User: The target is DNA polymerase-3 subunit epsilon from Sphingomonas: MRRLVNVCDTEGTGLNEPEHRLIEICCRLYDLDTEELVKGFVWRCNPLRKIDASAQKVHGIRLDDLANEPTFDVIAPQVRGVIEHPEVVLVVAHNGDGYDFPFLKRELERVGQRTTWPATYDTMMKGRWATANGKLPRLQELATCCDVPYDRAKAHAAEYDVDVLAQCLFVGRRLNWFNLPTGPQSK
The starting design is a 64-residue minibinder: MIEELEMMIKATKKMIRVAKVRLENVKEDPETPENKKEIKELKAELVELKALLRKVEKMLKEAQ

Predicted starting complex, target first:
């Protein structure tokens, strides 16, 4: 059975707090052995609330851009299905433990989608080797260390950030800088 | 050995690049006491890394 890694990125109306809502979710499934993209998903949803100014400053998504998008409850079964995909052995995000994973879990629970998660991996928490001073790396800093090109003009576009992160994940794995919790492999 | 010195040069150059990128990022953040401290630390680290690079480059030149 092939083994997939779900590399994901999320944007919200603010921090992971109960009053905030996800507005964009990107998941890309990569074959762990070939490192090739198998399938990608992007969802946008209408949060039915304002986007905090600090969050909009980071991701650039305006509330008006989401007016005709479905609410999260409509897309949630598909999001759950991708997280629970039977071939996915790992879900990866940069600062996933601090943002993406708990935010997704909260939002899925809020709309009644009981979700069973595979193992997760936070490339920021596991990536201190990527900074000269041992600080937690930003995605750009991780990419610099891994020799992955990073175009700041394309930054914070979910698919671009996911693609950059996936490249870093595989470079880091090949060099044993990341130690992925996927068990004994190559069978 | 020449191969070891060449590896040290490559690693030191990468550390300089990483530190420069982070310094640029922290300079773009709000000027908090924590960010000011990190800018000072990164500048000091860059001085040390550049000095190390010059030293290793000199050692490589002398070994050839």
Where do they meet?

Expert: The binder's first helix lies against the target's helical residues Q140, E141, T144 and C145, with the target's charged R138, D147 and R152 nearby. Its second helix meets a target loop carrying A132, N133 and K135. All structures and binding outcomes here are predictions, with no experimental measurements behind them. Each mutant is compared with the template, the best design so far.

User: Binder V18 rests against target T131, T144 and C145. Does V18Q reduce the binder's hold?

Expert: Yes, the predicted hold is greatly reduced, so valine stays. The mutant has no reliable bound arrangement. A longer, polar side chain probably fits poorly among the threonine methyl groups and cysteine sulfur.

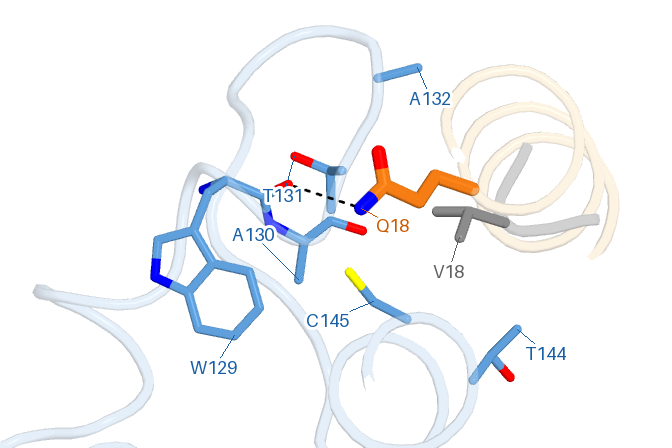
V18Q, with the old side chain gray, the new one orange, and target residues including T131, T144 and C145 blue. These views use one predicted model apiece and draw its polar contacts as dashes; the description keeps to bonds found in a majority of the models.

User: Binder R17, in the first helix, forms a salt bridge with target D147. Does R17K improve or worsen binding?

Expert: Neither; it looks neutral in the prediction, and the template keeps arginine. Lysine loses the bridge but leans against target T144, which may compensate.

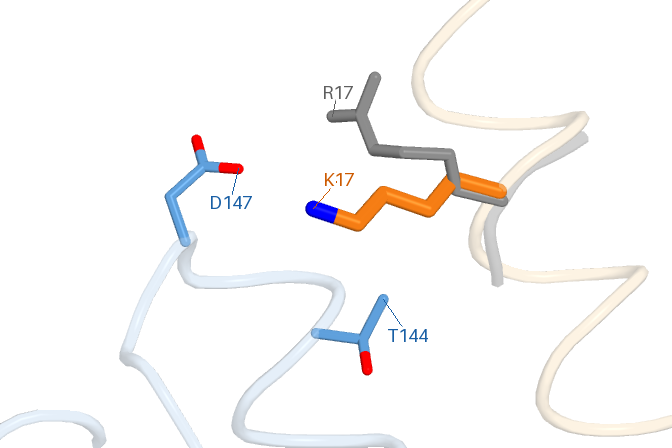
R17K beside target T144 and D147.

User: Binder I2, near the start of that helix, has no lasting target contact. Is binding lower or higher after I2V?

Expert: Predicted binding is essentially the same, and the substitution is not kept. Valine makes no lasting contact either, which probably explains the indifference.

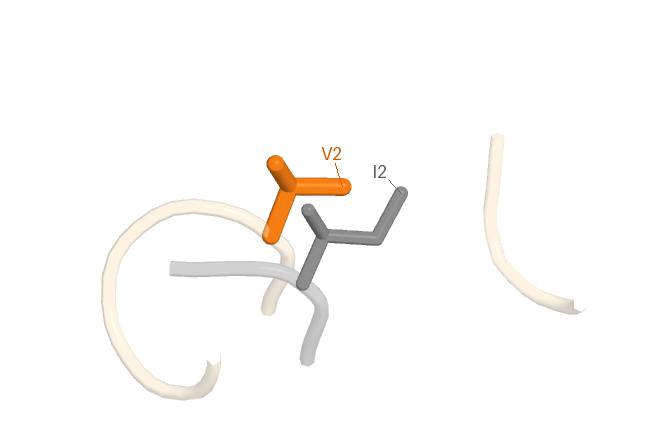
I2V, with no target residue near enough to draw.

User: Binder K14 touches target C145, hydrogen-bonds to its backbone and pairs with target D147. What would you expect K14R to do to binding strength?

Expert: Probably strengthen it, according to the prediction, so this mutant becomes the template. Arginine keeps those interactions and also reaches target W177. Its flat guanidinium group plausibly suits the aromatic ring while still supplying positive charge.

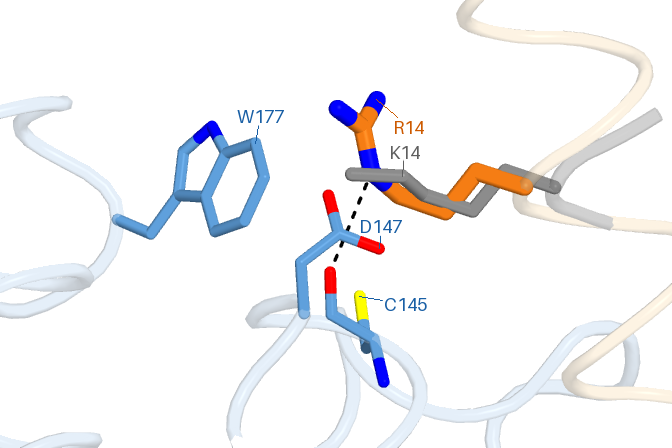
K14R with target C145, D147 and W177.

User: Binder R17 still pairs with target D147. What happens to affinity when R17K is introduced alongside R14?

Expert: Computed affinity holds about steady, and R17 stays. This time lysine keeps the salt bridge as well as touching target T144. Either flexible, positive side chain seems adequate.

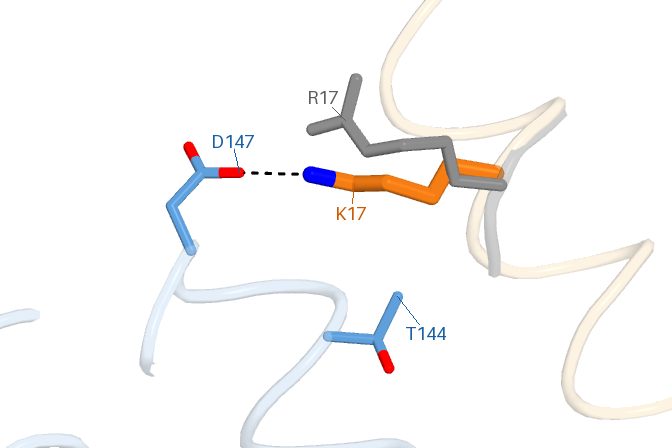
R17K in the R14 template, beside target T144 and D147.

User: Binder V21 sits against target Q140. Does V21A loosen the hold?

Expert: Yes, the modelled hold is reduced, so valine remains. Alanine only grazes target Q140, E141 and T144, suggesting that a lone methyl group is too short to fill the space between the helices.

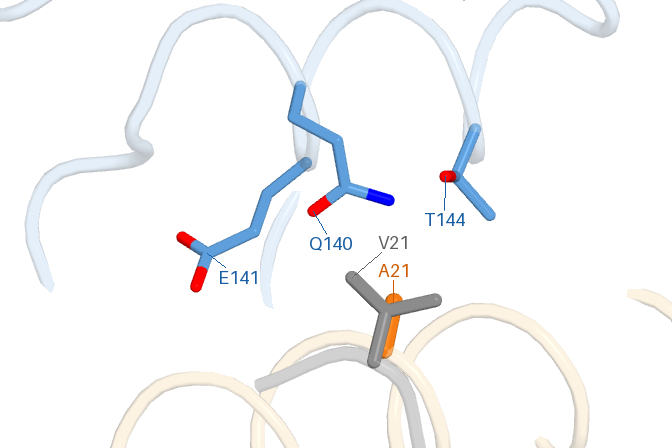
V21A facing target Q140, E141 and T144.

User: Binder R22 contacts target K135, forms a salt bridge with E141 and hydrogen-bonds to the L136 backbone, while lying near the target's similarly charged R138. Does R22H improve or worsen binding?

Expert: It worsens predicted binding sharply and is dropped. No dependable pose emerges. Perhaps the short, rigid ring cannot reach arginine's partners or adapt to others.

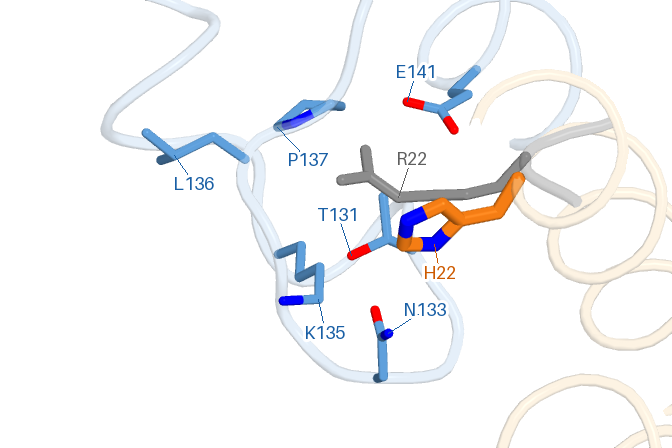
R22H near target K135, L136 and E141.

User: Returning to binder V21, next to target Q140, is binding lower or higher after V21H?

Expert: Much lower in the prediction, leaving the template unchanged. The mutant cannot be placed with confidence. A polar ring may crowd this spot, which, given the alanine result, seems to prefer a modest hydrophobic side chain.

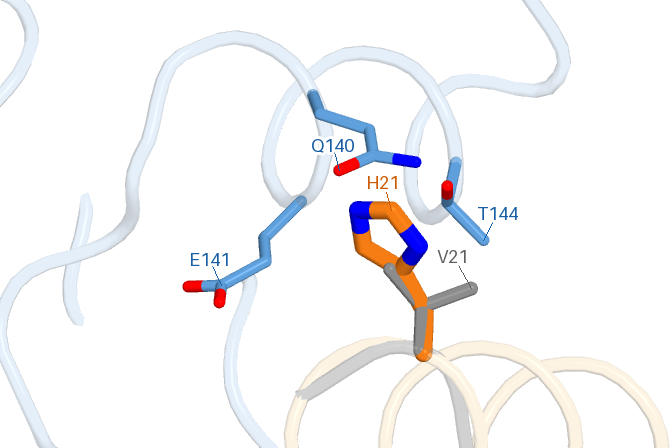
V21H overlaid on the template's pose, with target Q140, E141 and T144.

User: Binder N25, late in the first helix, lies against target R138 and hydrogen-bonds to Q140 and E141. What would you expect from N25A?

Expert: Weaker binding is expected, so asparagine stays. Alanine still touches R138 but cannot make those hydrogen bonds, the likely cost. Binder E38 also loses its bond to target N133. New contacts from binder M15 to target A132 and binder V18 to target E141 apparently do not compensate.

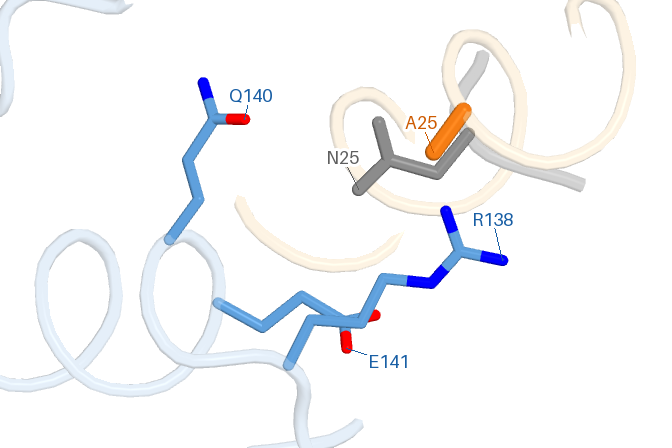
N25A with target R138, Q140 and E141.

User: What happens to affinity when V18L replaces the binder valine nestled among target T131, T144 and C145?

Expert: Predicted affinity falls, and leucine is not kept. It touches T144 and C145 but loses T131. Binder R17 gains contact with target T144, while binder R14 stops packing against target C145 and W177. The extra bulk may disturb the neighbouring fit.

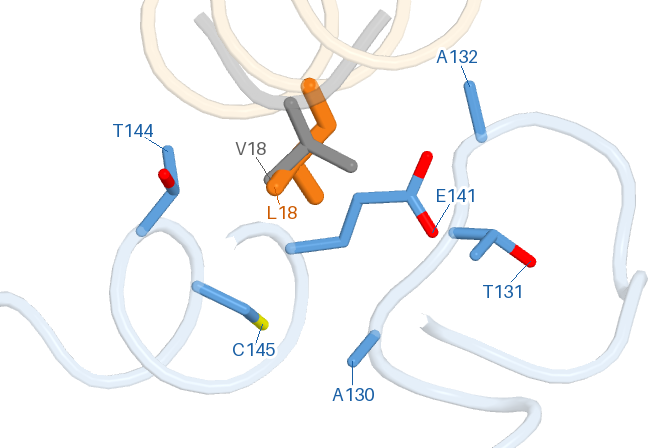
V18L among target T131, T144 and C145.

User: Binder R14 engages target C145, D147 and W177. Does R14D reduce the hold?

Expert: Yes, the computed hold drops steeply, so R14 stays. No trustworthy pose is found. Aspartate is probably too short for arginine's contacts, and its negative charge could repel D147.

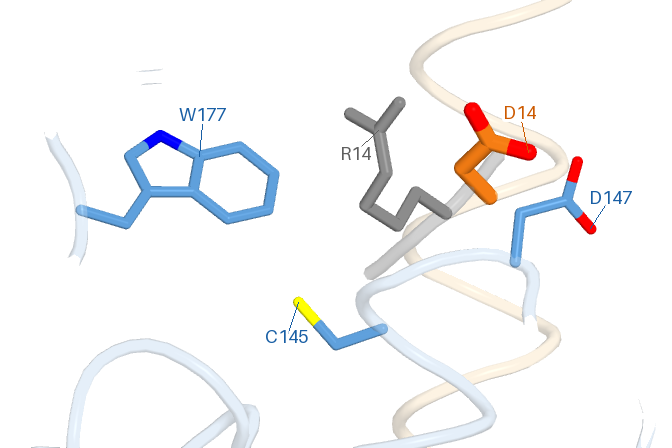
R14D beside target C145, D147 and W177.

User: Does R22M, replacing the binder arginine that bonds to target L136 and E141, improve or worsen binding?

Expert: Neither; it is predicted to be roughly neutral and is not carried forward. The binder shifts, with methionine lying against target R138, Q140 and E141, and binder M15 meeting target A130, T131 and A132. Binder R14 loses its hydrogen bond and salt bridge, and binder V18 leaves target T131. Gains and losses may cancel.

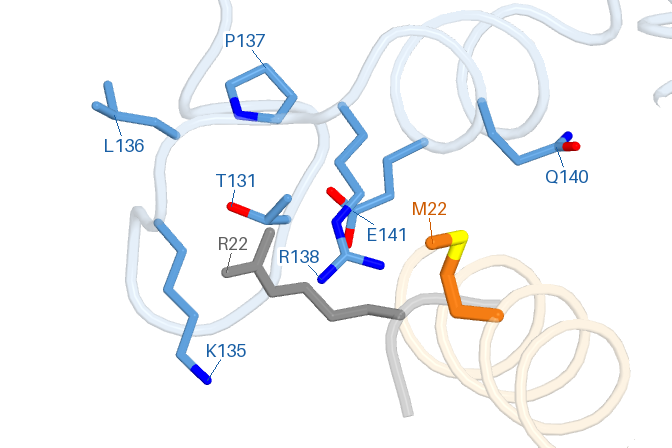
R22M near target R138, Q140 and E141.

User: Binder R17 bridges to target D147. Is binding lower or higher after R17Y?

Expert: Far lower, as modelled, so the template stands. There is no reliable pose to inspect. Since lysine is tolerated, the likely trouble is the lost positive charge, the bulky ring, or both.

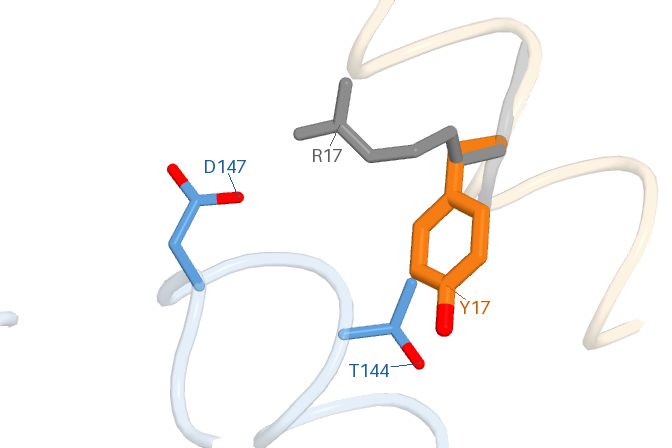
R17Y overlaid on the template's pose, with target T144 and D147.

User: In the second helix, binder E45 touches target A132. What would you expect E45I to do?

Expert: Strengthen predicted binding greatly, and this mutant becomes the template, carrying R14 with it. Isoleucine rests against both A132 and N133 of the target loop. A branched hydrocarbon probably covers alanine's methyl group better, without the cost of partly burying a charge.

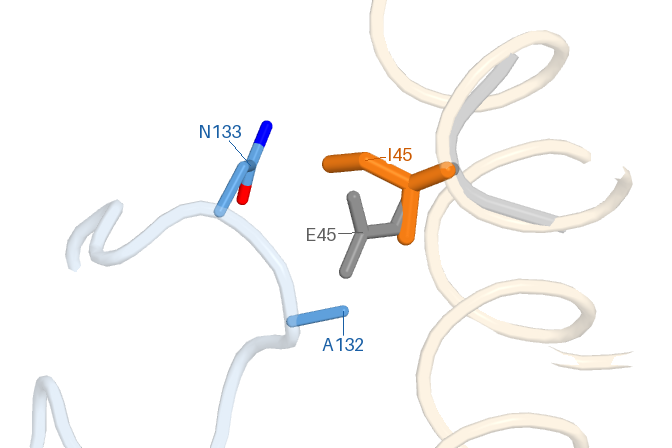
E45I facing target A132 and N133.

User: With binder I45 now against target A132 and N133, what happens to affinity on introducing I45Y?

Expert: Computed affinity falls a long way, so isoleucine stays. Tyrosine keeps A132 but loses N133, while binder V18 also comes to touch A132. The large, flat ring may match the loop's shape poorly.

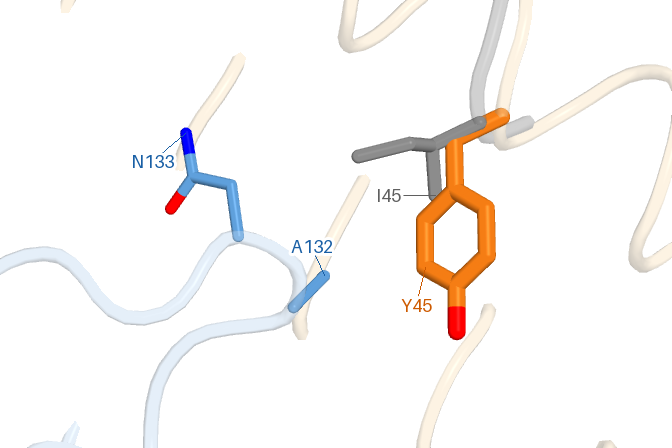
I45Y facing target A132 and N133.

User: Binder V18 still contacts target T131, T144 and C145. Does V18N weaken the hold?

Expert: Yes, the predicted hold is reduced, and valine is retained. Asparagine touches C145 and hydrogen-bonds to the target's A130 backbone but gives up both threonines. Binder R17 gains packing and a backbone hydrogen bond with target T144, while binder V21 leaves target Q140. The new bonds seem not to replace valine's close nonpolar fit.

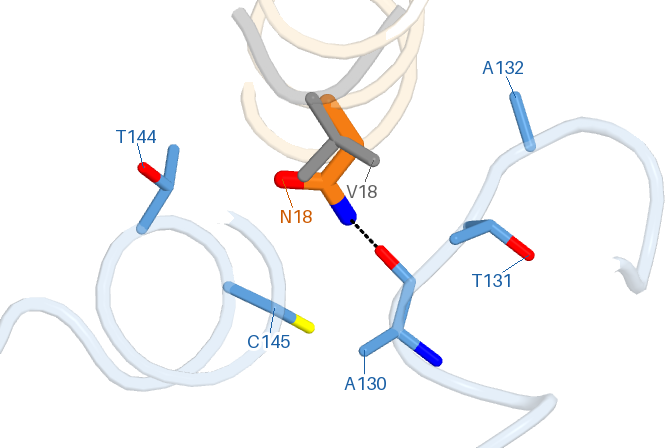
V18N among target A130, T131, T144 and C145.

User: Binder R22 contacts target K135, L136 and E141, close to the target's positive R138. Does R22Q improve or worsen binding?

Expert: It improves predicted binding and is kept. Glutamine lies against target T131 and E141 and hydrogen-bonds to N133 and the A132 backbone. Histidine and methionine also remove the positive charge without benefit, so these loop bonds are a likelier explanation than relief of repulsion alone.

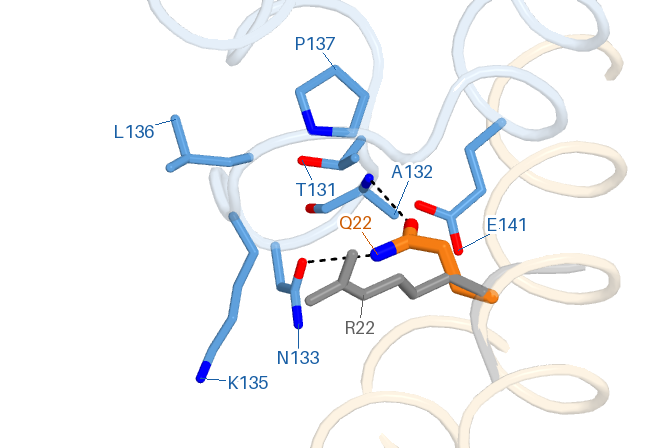
R22Q with target T131, A132, N133 and E141.

User: Which design comes out best overall?

Expert: The one combining K14R, R22Q and E45I, with a confidently modelled interface and far better predicted binding than the start: MIEELEMMIKATKRMIRVAKVQLENVKEDPETPENKKEIKELKAILVELKALLRKVEKMLKEAQ

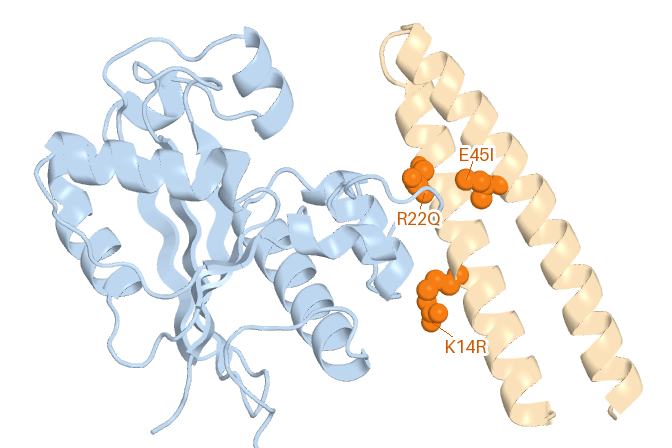
The final complex, with the target pale blue, the binder pale orange and the substituted side chains as orange spheres.

User: What does this target want from a binder?

Expert: The predictions favor compact hydrophobic side chains in the middle of the first helix: binder V18 against target T131, T144 and C145, and binder V21 against target Q140 and T144. Beside them, they favor positive residues facing target D147, with arginine at binder position 14 also reaching target W177, and arginine or lysine at 17.

Neutral amides suit binder positions 22 and 25, with glutamine bonding to the target loop and asparagine to target Q140 and E141. Isoleucine at binder position 45 covers target A132 and N133. Binder E28 and D29 pair with target R152 and R138, and binder E38 and L42 meet target N133, though no substitution tests their importance.

In the binder, the predictions disfavor aspartate at 14, larger or polar replacements at 18, alanine at 21 or 25, and the rings tried at the interface: tyrosine at 17 or 45 and histidine at 21 or 22.